# Designing a minibinder against a Pirellulaceae protein

The target is a carboxypeptidase regulatory-like domain-containing protein from Pirellulaceae.

Target sequence, possibly a single domain: MTGVVTKDGEPLGSVMVFFMPDPEKGNDGSMSRATTDSEGRYSLVFTGDGSTPGAVVGWHCVTVEDIASENFRGAGRPPEPRVGGVYMDPSHTPLKVEVVDGEQTIDLEVVGK

Starting binder sequence: SLRLFEEALRIFERPGGPKEGLAFLRENADRFTERMPEADRRRFRELIERAERGEATFADMREMARIAAKYYPPPDNAFFREFGLLIWYRLRRQ

This is the structural model for those sequences.
């Protein structure tokens, strides 16, 4: 399961995503995660072993966290986060997606601030 | 080492795991916080107490994980994010 993360049509590199099965939609199971490359691309692996590709089938809440500041070096302030706090909080994220069986691409759009 | 944190995760994932997981954190709090300065040890314990009272939010579990990450180098930058999310995810399902 792969895709691209964008903000206002621009790819977001160095963001971490988590797909969490949504129990309010009858789903359960292990979380999956990825970190985007410089072109905003991600490929999910299950969190447990961190290497098995994929995610459970069904509905997921998706969180997005900007981790670009973790590579910030030098004096001054780290860059402002590119992704709003609502996306980091699994109880408030607006991102809901359905994972289906088979090969799938899910693109994620982050809007606003 | 991270073994203690990994064991906590395994306990939280079990059926009935949130109660056992919180007990594990409480009973081993000295071991979880042995590398931490006093202020962070106190905050870490305070966050466990909030979770035991049913008052912990996602922000609380994220803060707990962030404190741990400062003193226990993880194998990657996802480990303690997973820790905070999983604990919160399991606690909310009680």
């Amino acid at each position: 399961m792969t895709g691209v993360v964008t903000k206002d049509g621009e790819p977001l590199g160095s963001v971490m995503v988590f797909f969490m099965p949504d129990p309010e939609k009858g789903n359960d199971g292990s979380m999956s995660r990825a970190t985007t490359d410089s072109e905003g691309r991600y490929s999910l692996v299950f969190t447990g072993d961190g290497s098995t590709p994929g995610a459970v089938v069904g509905w997921h809440c998706v969180t997005v966290e900007d981790i670009a500041s973790e590579n910030f070096r030098g004096a001054g302030r780290p860059p402002e986060p590119r992704v709003g706090g609502v996306y980091m909080d699994p109880s408030h994220t607006p991102l809901k997606v359905e994972v289906v069986d088979g090969e799938q691409t899910i693109d994620l759009e982050v809007v606003g601030k | 080492s991270l073994r203690l944190f990994e064991e906590a995760l395994r306990i939280f994932e079990r059926p009935g795991g949130p109660k056992e997981g919180l007990a594990f954190l409480r009973e081993n709090a000295d071991r979880f916080t042995e590398r931490m300065p006093e202020a962070d040890r106190r905050r870490f314990r305070e966050l466990i107490e909030r979770a035991e009272r049913g008052e912990a939010t996602f922000a609380d579990m994220r803060e707990m994980a962030r404190i741990a990450a400062k003193y226990y180098p993880p194998p990657d930058n996802a480990f303690f994010r997973e820790f905070g999310l999983l604990i919160w995810y399991r606690l909310r399902r009680q």

All structures and binding outcomes here are computed predictions, and none is a measurement.

## 1. R81K/L85Y

The starting binder is the first reference, the best design so far on which a variant is built. In its helix 5, R81 lies against target M16, F18 and E65 and forms salt bridges with E65 and E70. Binder L85 touches target F18, M20, M31 and P90. Does the R81K/L85Y variant hold onto the target as well as before?

Result: No, it is predicted to hold on less well, and the reference stays. No reliable bound structure emerges. Tyrosine may be too bulky for the leucine's hydrophobic site, but the two replacements cannot be judged separately.

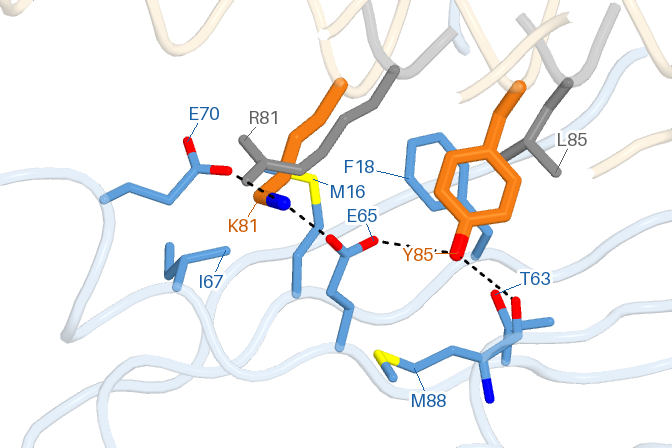
R81K/L85Y near target M16, F18, E65 and E70, with old side chains gray, new ones orange and target residues blue. Only one of the repeated predictions is pictured each time, with dashes for its possible hydrogen bonds; some don't hold up in repeat predictions, and the text doesn't count them.

## 2. D76E/R81Y

In binder helix 5, D76 only grazes target R33, while R81 pairs with target E65 and E70. Is the binder worse than the reference after D76E/R81Y?

Result: No, predicted binding is about the same, and the reference is unchanged. Binder Y81 rests against target M16, F18, E65, I67 and E70. Binder R66 takes over the salt bridges and binder E13 hydrogen-bonds to target T47, which may offset contacts lost at binder A78 and W88.

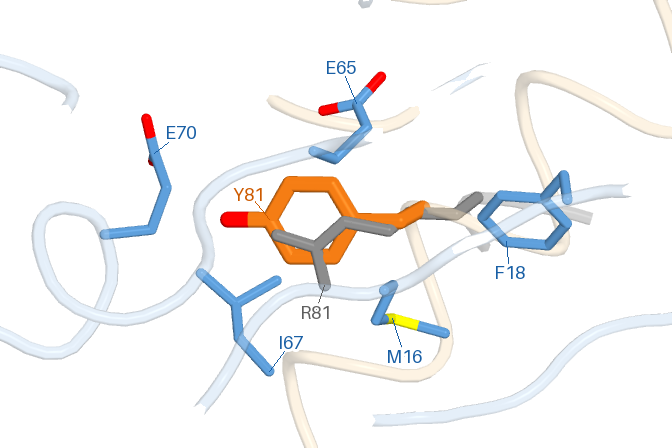
R81Y beside target M16, F18, E65, I67 and E70.

## 3. R92E

Binder R92, in helix 5, forms a salt bridge with target E24. Should R92E be avoided?

Result: Yes, predicted binding drops, so it is not kept. The glutamate finds no lasting contact and the binder shifts. Its F58 reaches target M88, but its L85 and W88 lose target M31 and S91, respectively. Repulsion from the acidic loop around target E24 is a likely cause.

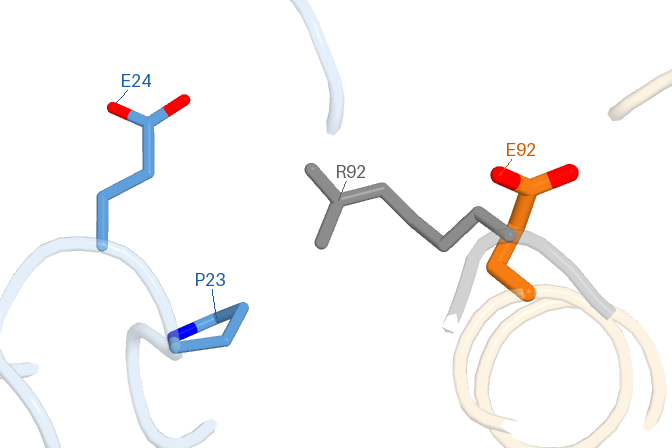
R92E beside target P23 and E24.

## 4. E82K/R90H

In binder helix 5, E82 touches target F18 and T47 and forms a salt bridge with target R33. Binder R90 just brushes target D28. Does binding survive E82K/R90H intact?

Result: No, it is predicted to weaken, and both replacements are dropped. The binder cannot be placed with confidence. Lysine may be repelled by target R33, although the histidine could also contribute.

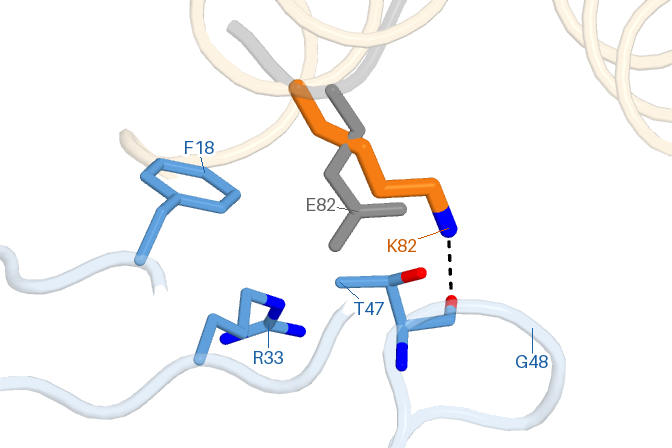
E82K near target F18, R33, T47 and G48.

## 5. R81G

Binder R81 spans hydrophobic target M16 and F18 and acidic E65 and E70. What does R81G, which removes the side chain, do to affinity?

Result: It greatly reduces predicted affinity, and the reference stands. There is no dependable complex to inspect. Besides offering nothing to target F18, glycine makes the backbone more flexible and may destabilize helix 5.

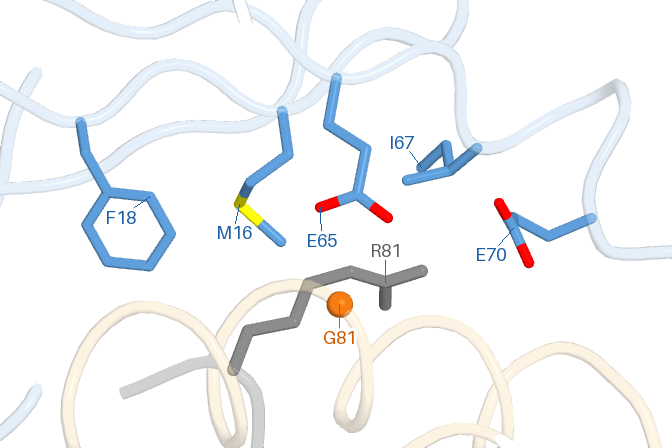
R81G near target M16, F18, E65 and E70.

## 6. R81A

Alanine leaves a methyl group where binder R81 meets target M16, F18, E65 and E70. Does the R81A variant hold onto the target as well as before?

Result: Yes, it is predicted to hold on even better, and it becomes the reference. A81 still touches target F18, and the binder settles into a new position. Binder E13 hydrogen-bonds to target T47, binder R66 pairs with target E70, and binder P74 meets target N71, while binder A78 and W88 lose contacts. Unlike glycine, alanine favors a helix, so it may preserve the scaffold while allowing this rearrangement.

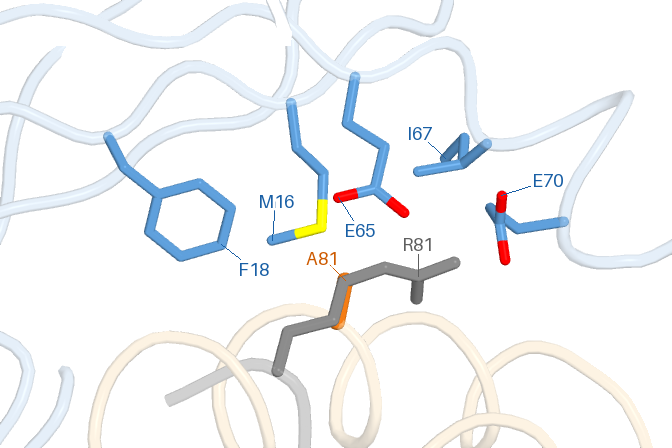
R81A near target M16, F18, E65 and E70.

## 7. E82M/L86M

Binder E82 pairs with target R33 and touches F18 and T47. One helical turn along, binder L86 rests on target M31 and T47. Is the binder worse than the reference after E82M/L86M?

Result: Yes, it is predicted to bind far worse and is discarded. M82 touches target M16, F18 and R33 without a salt bridge, and M86 keeps only target M31. As the binder shifts, its L85 leaves target M20 and M31, and its R66 loses target E70. These losses probably outweigh the new contacts, though neither replacement can be blamed alone.

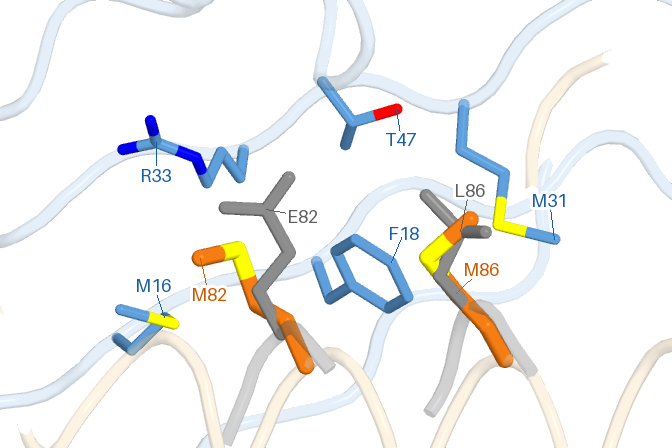
E82M/L86M near target M16, F18, M31, R33 and T47.

## 8. E13K/A69P

Binder E13, in helix 1, hydrogen-bonds to target T47. Binder A69, in helix 4, scarcely reaches target R73. Should E13K/A69P be avoided?

Result: Yes, predicted binding drops sharply, and the reference stays. No trustworthy binding position is found. Proline may disrupt helix 4, and lysine cannot accept a hydrogen bond as glutamate does, so either could be responsible.

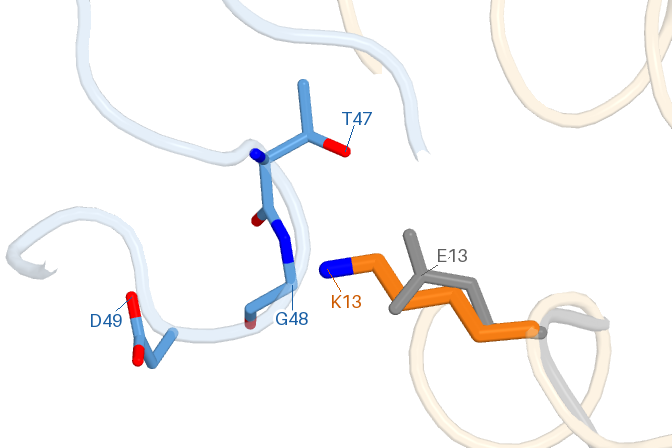
E13K, with the variant overlaid on the earlier design's pose, near target T47, G48 and D49.

## 9. R62Y/R93A

In this reference, binder R62 in helix 4 forms salt bridges with target E65 and E70. Binder R93 in helix 5 has no stable partner. Does binding survive R62Y/R93A intact?

Result: No, it is predicted to weaken greatly, and the pair is not kept. Y62 only skims target E65 and M88, and A93 makes no lasting contact. Binder N77 loses its hydrogen bond to target N71, and binder L85 loses target M31. Removing a positive charge from beside the acidic patch is a plausible cause, though it is not tested alone.

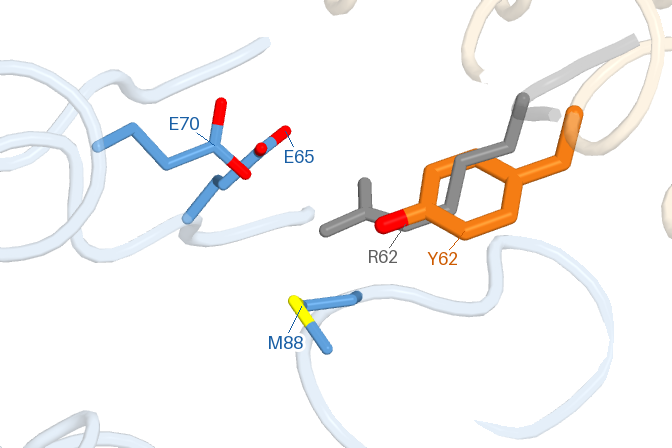
R62Y near target E65, E70 and M88.

## 10. N77L

Binder N77, early in helix 5, hydrogen-bonds to target N71. What does N77L do to affinity?

Result: It leaves predicted affinity about the same and is not carried forward. Leucine lies against target E70 and N71. Binder A78 gains target M16, while binder P74 loses target N71. The new packing may roughly repay the lost hydrogen bond.

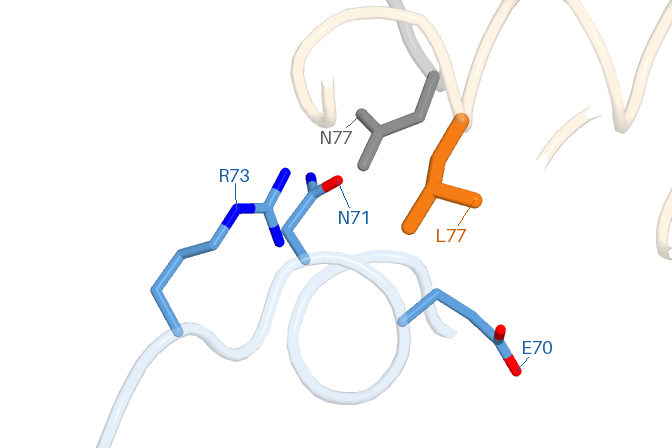
N77L near target E70, N71 and R73.

## 11. E82D

Binder E82 touches target F18 and T47 and pairs with R33. Aspartate carries the same charge on a shorter side chain. Does the E82D variant hold on as well as before?

Result: No, it is predicted to hold on far less well, and the reference remains. Without a reliable complex, the reason is uncertain. Aspartate suits helices poorly, and it may leave its charge beside hydrophobic target F18, short of R33.

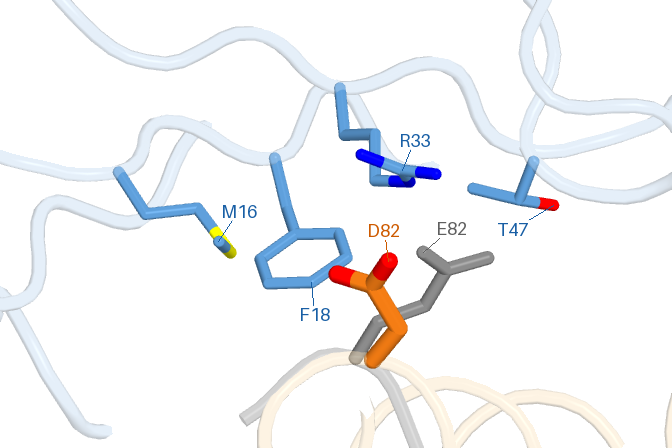
E82D near target M16, F18, R33 and T47.

## 12. F58V/L85F

Binder F58, in helix 4, covers target M88, D89 and P90. Binder L85 sits among target F18, M20, M31 and P90. Is the binder worse than the reference after F58V/L85F?

Result: Yes, modelled binding is far worse, and neither replacement is kept. No convincing bound arrangement appears. Both positions stay hydrophobic, which suggests a problem of shape: valine may leave a gap, or phenylalanine may crowd the leucine's site.

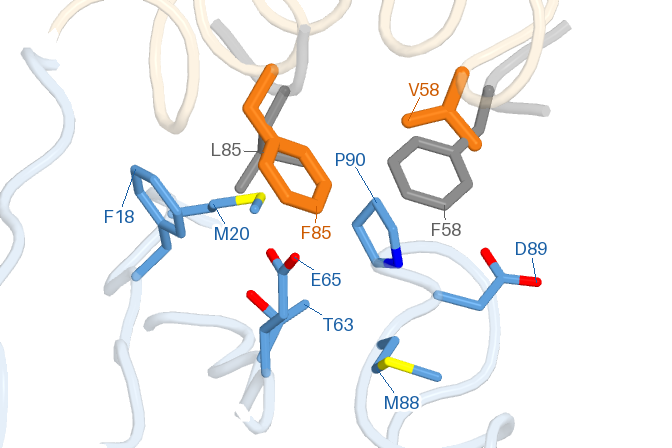
F58V/L85F near target F18, M20, M88, D89 and P90.

## 13. F58Y/E82D

Binder F58 rests on target M88, D89 and P90, and binder E82 pairs with target R33. Should F58Y/E82D be avoided?

Result: Yes, predicted binding falls steeply, and the reference holds. The binder's placement is again uncertain. E82D alone gives a large drop, so this variant says little about tyrosine at binder position 58.

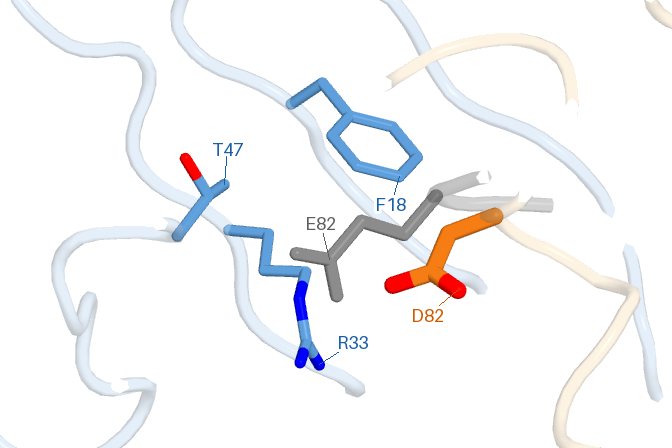
E82D beside target F18, R33 and T47.

## 14. E6R/E82A

Binder E6, in helix 1, has no consistent contact with the target. Binder E82 touches target F18 and T47 and forms the salt bridge with R33. Does binding survive E6R/E82A intact?

Result: Yes, it is predicted to improve, and this variant becomes the reference. R6 hydrogen-bonds to the backbone of target G48 and D49, while A82 nestles against target F18 and M31. The binder shifts, bringing its L9 onto target T47 and moving its E13 hydrogen bond from target T47 to S30. Binder F58 loses target P90, and binder P74 loses target N71.

The salt bridge with target R33 is thus dispensable in this setting. A small residue at 82 may let helix 1 engage more fully while arginine anchors it, but the gain belongs to the pair.

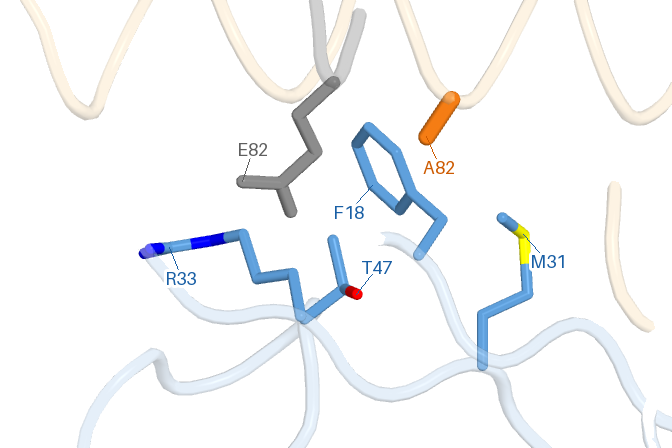
E82A near target F18, M31, R33 and T47.

## 15. R93G

Binder R93, at the end of helix 5, now forms a salt bridge with target E24. What does R93G do to affinity?

Result: Predicted affinity is essentially unchanged, and the reference keeps its arginine. Glycine makes no lasting contact. A salt bridge at the rim, probably exposed to water, may contribute little, and glycine is usually easier to accommodate near a chain's end.

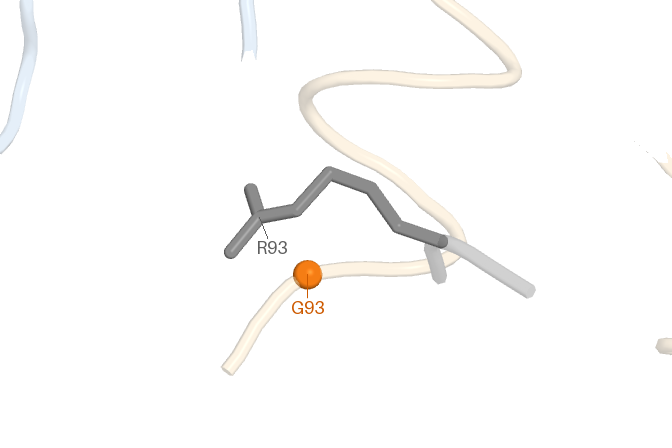
R93G, with the old binder overlaid on the new pose and no target residue near enough to draw.

## 16. L9G

Binder L9, in helix 1, leans on target T47. Does the L9G variant hold onto the target as well as before?

Result: No, its predicted hold is far weaker, so leucine stays. No bound structure is reliable enough to interpret. Glycine probably removes the packing against target T47 and may also loosen the helix that presents binder R6 and E13.

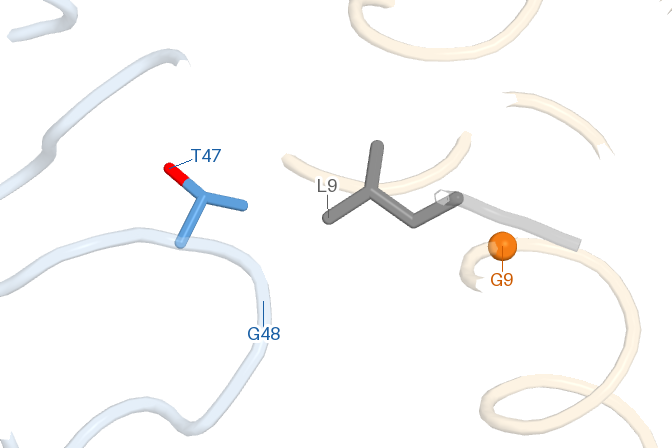
L9G near target T47 and G48.

## 17. F24Y

Binder F24, in helix 2, makes no sustained contact with the target. Is the binder worse than the reference after F24Y?

Result: No, it is predicted to bind about the same, and the reference is retained. Tyrosine has no regular target partner either, although binder R93 gains packing against target E24. The added hydroxyl probably lies too far from the interface to matter.

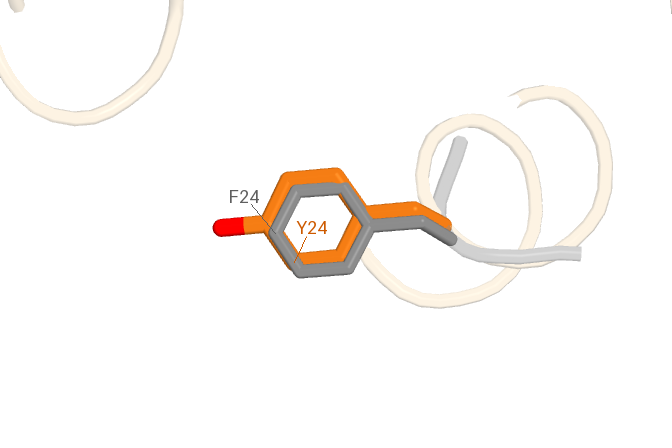
F24Y, with no target residue near enough to draw.

## 18. A81R/R90K

In helix 5, binder A81 touches target F18. Binder R90 lies against target D28 and hydrogen-bonds to the backbone of target P21 and G29. Should A81R/R90K be avoided?

Result: No, it boosts predicted binding, and both replacements are kept. R81 again covers target M16 and F18 and forms salt bridges with E65 and E70. K90 trades the backbone hydrogen bonds for a salt bridge with target D28.

These charge pairs may explain the gain. Alanine outperforms arginine at 81 in the starting binder, so either that preference depends on the surrounding design or R90K supplies the improvement.

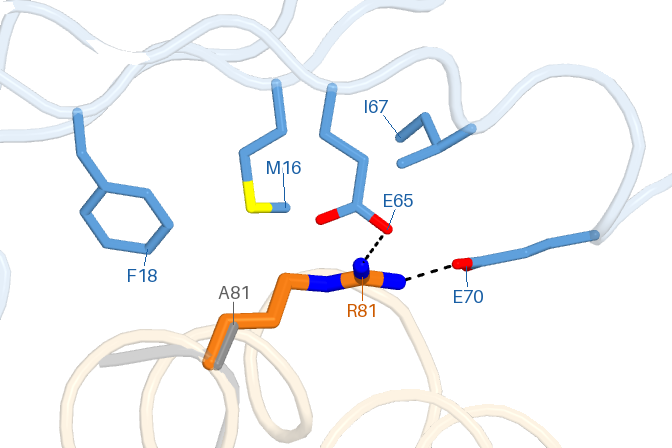
A81R near target M16, F18, E65 and E70.

## The resulting design

Variant 18 is the best overall. It is predicted to bind far better than the start, with a confidently modelled interface. Since position 81 returns to arginine, its net replacements are E6R/E82A/R90K.

Final binder sequence: SLRLFREALRIFERPGGPKEGLAFLRENADRFTERMPEADRRRFRELIERAERGEATFADMREMARIAAKYYPPPDNAFFRAFGLLIWYKLRRQ

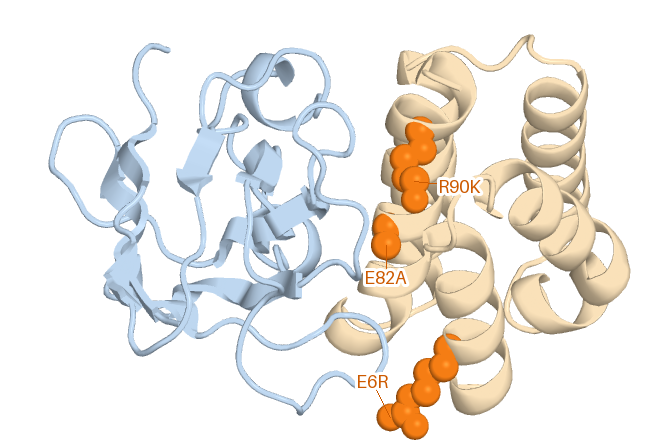
The whole final complex, with the target pale blue, the binder pale orange and side chains that differ from the start as orange spheres.

## What does this target want from a binder?

The predictions favor a helix with closely fitting hydrophobic side chains over the target's strand residues M16, F18, M20 and R33 and nearby M31. Binder A78, A82, L85 and L86 fill this role, while binder F58, W88 and Y89 cover the target stretch from M88 to S91. Leucine appears suited to position 85, since both variants with an aromatic residue there fare worse, though each carries another replacement. At 82, alanine is favored together with R6. Aspartate is strongly disfavored, and the variants containing lysine or methionine also lose ground.

Around this center, the predictions favor positive charges facing acidic target residues: binder R62 and R81 at the E65 and E70 patch, and binder K90 at D28. Not every salt bridge is needed, as binder R93 is dispensable and position 81 can also work with alanine. Binder helix 1 adds another foothold, with arginine at 6 bonding to the backbone of target G48 and D49, leucine at 9 on target T47, and glutamate at 13 bonding to target S30 and M31.

The predictions argue against glycine at binder positions 9 and 81 and glutamate at 92. The pairs E13K/A69P, R62Y/R93A and F58V/L85F are also strongly disfavored. Because the binder can shift on this surface, each preference is most dependable in the design where it is seen.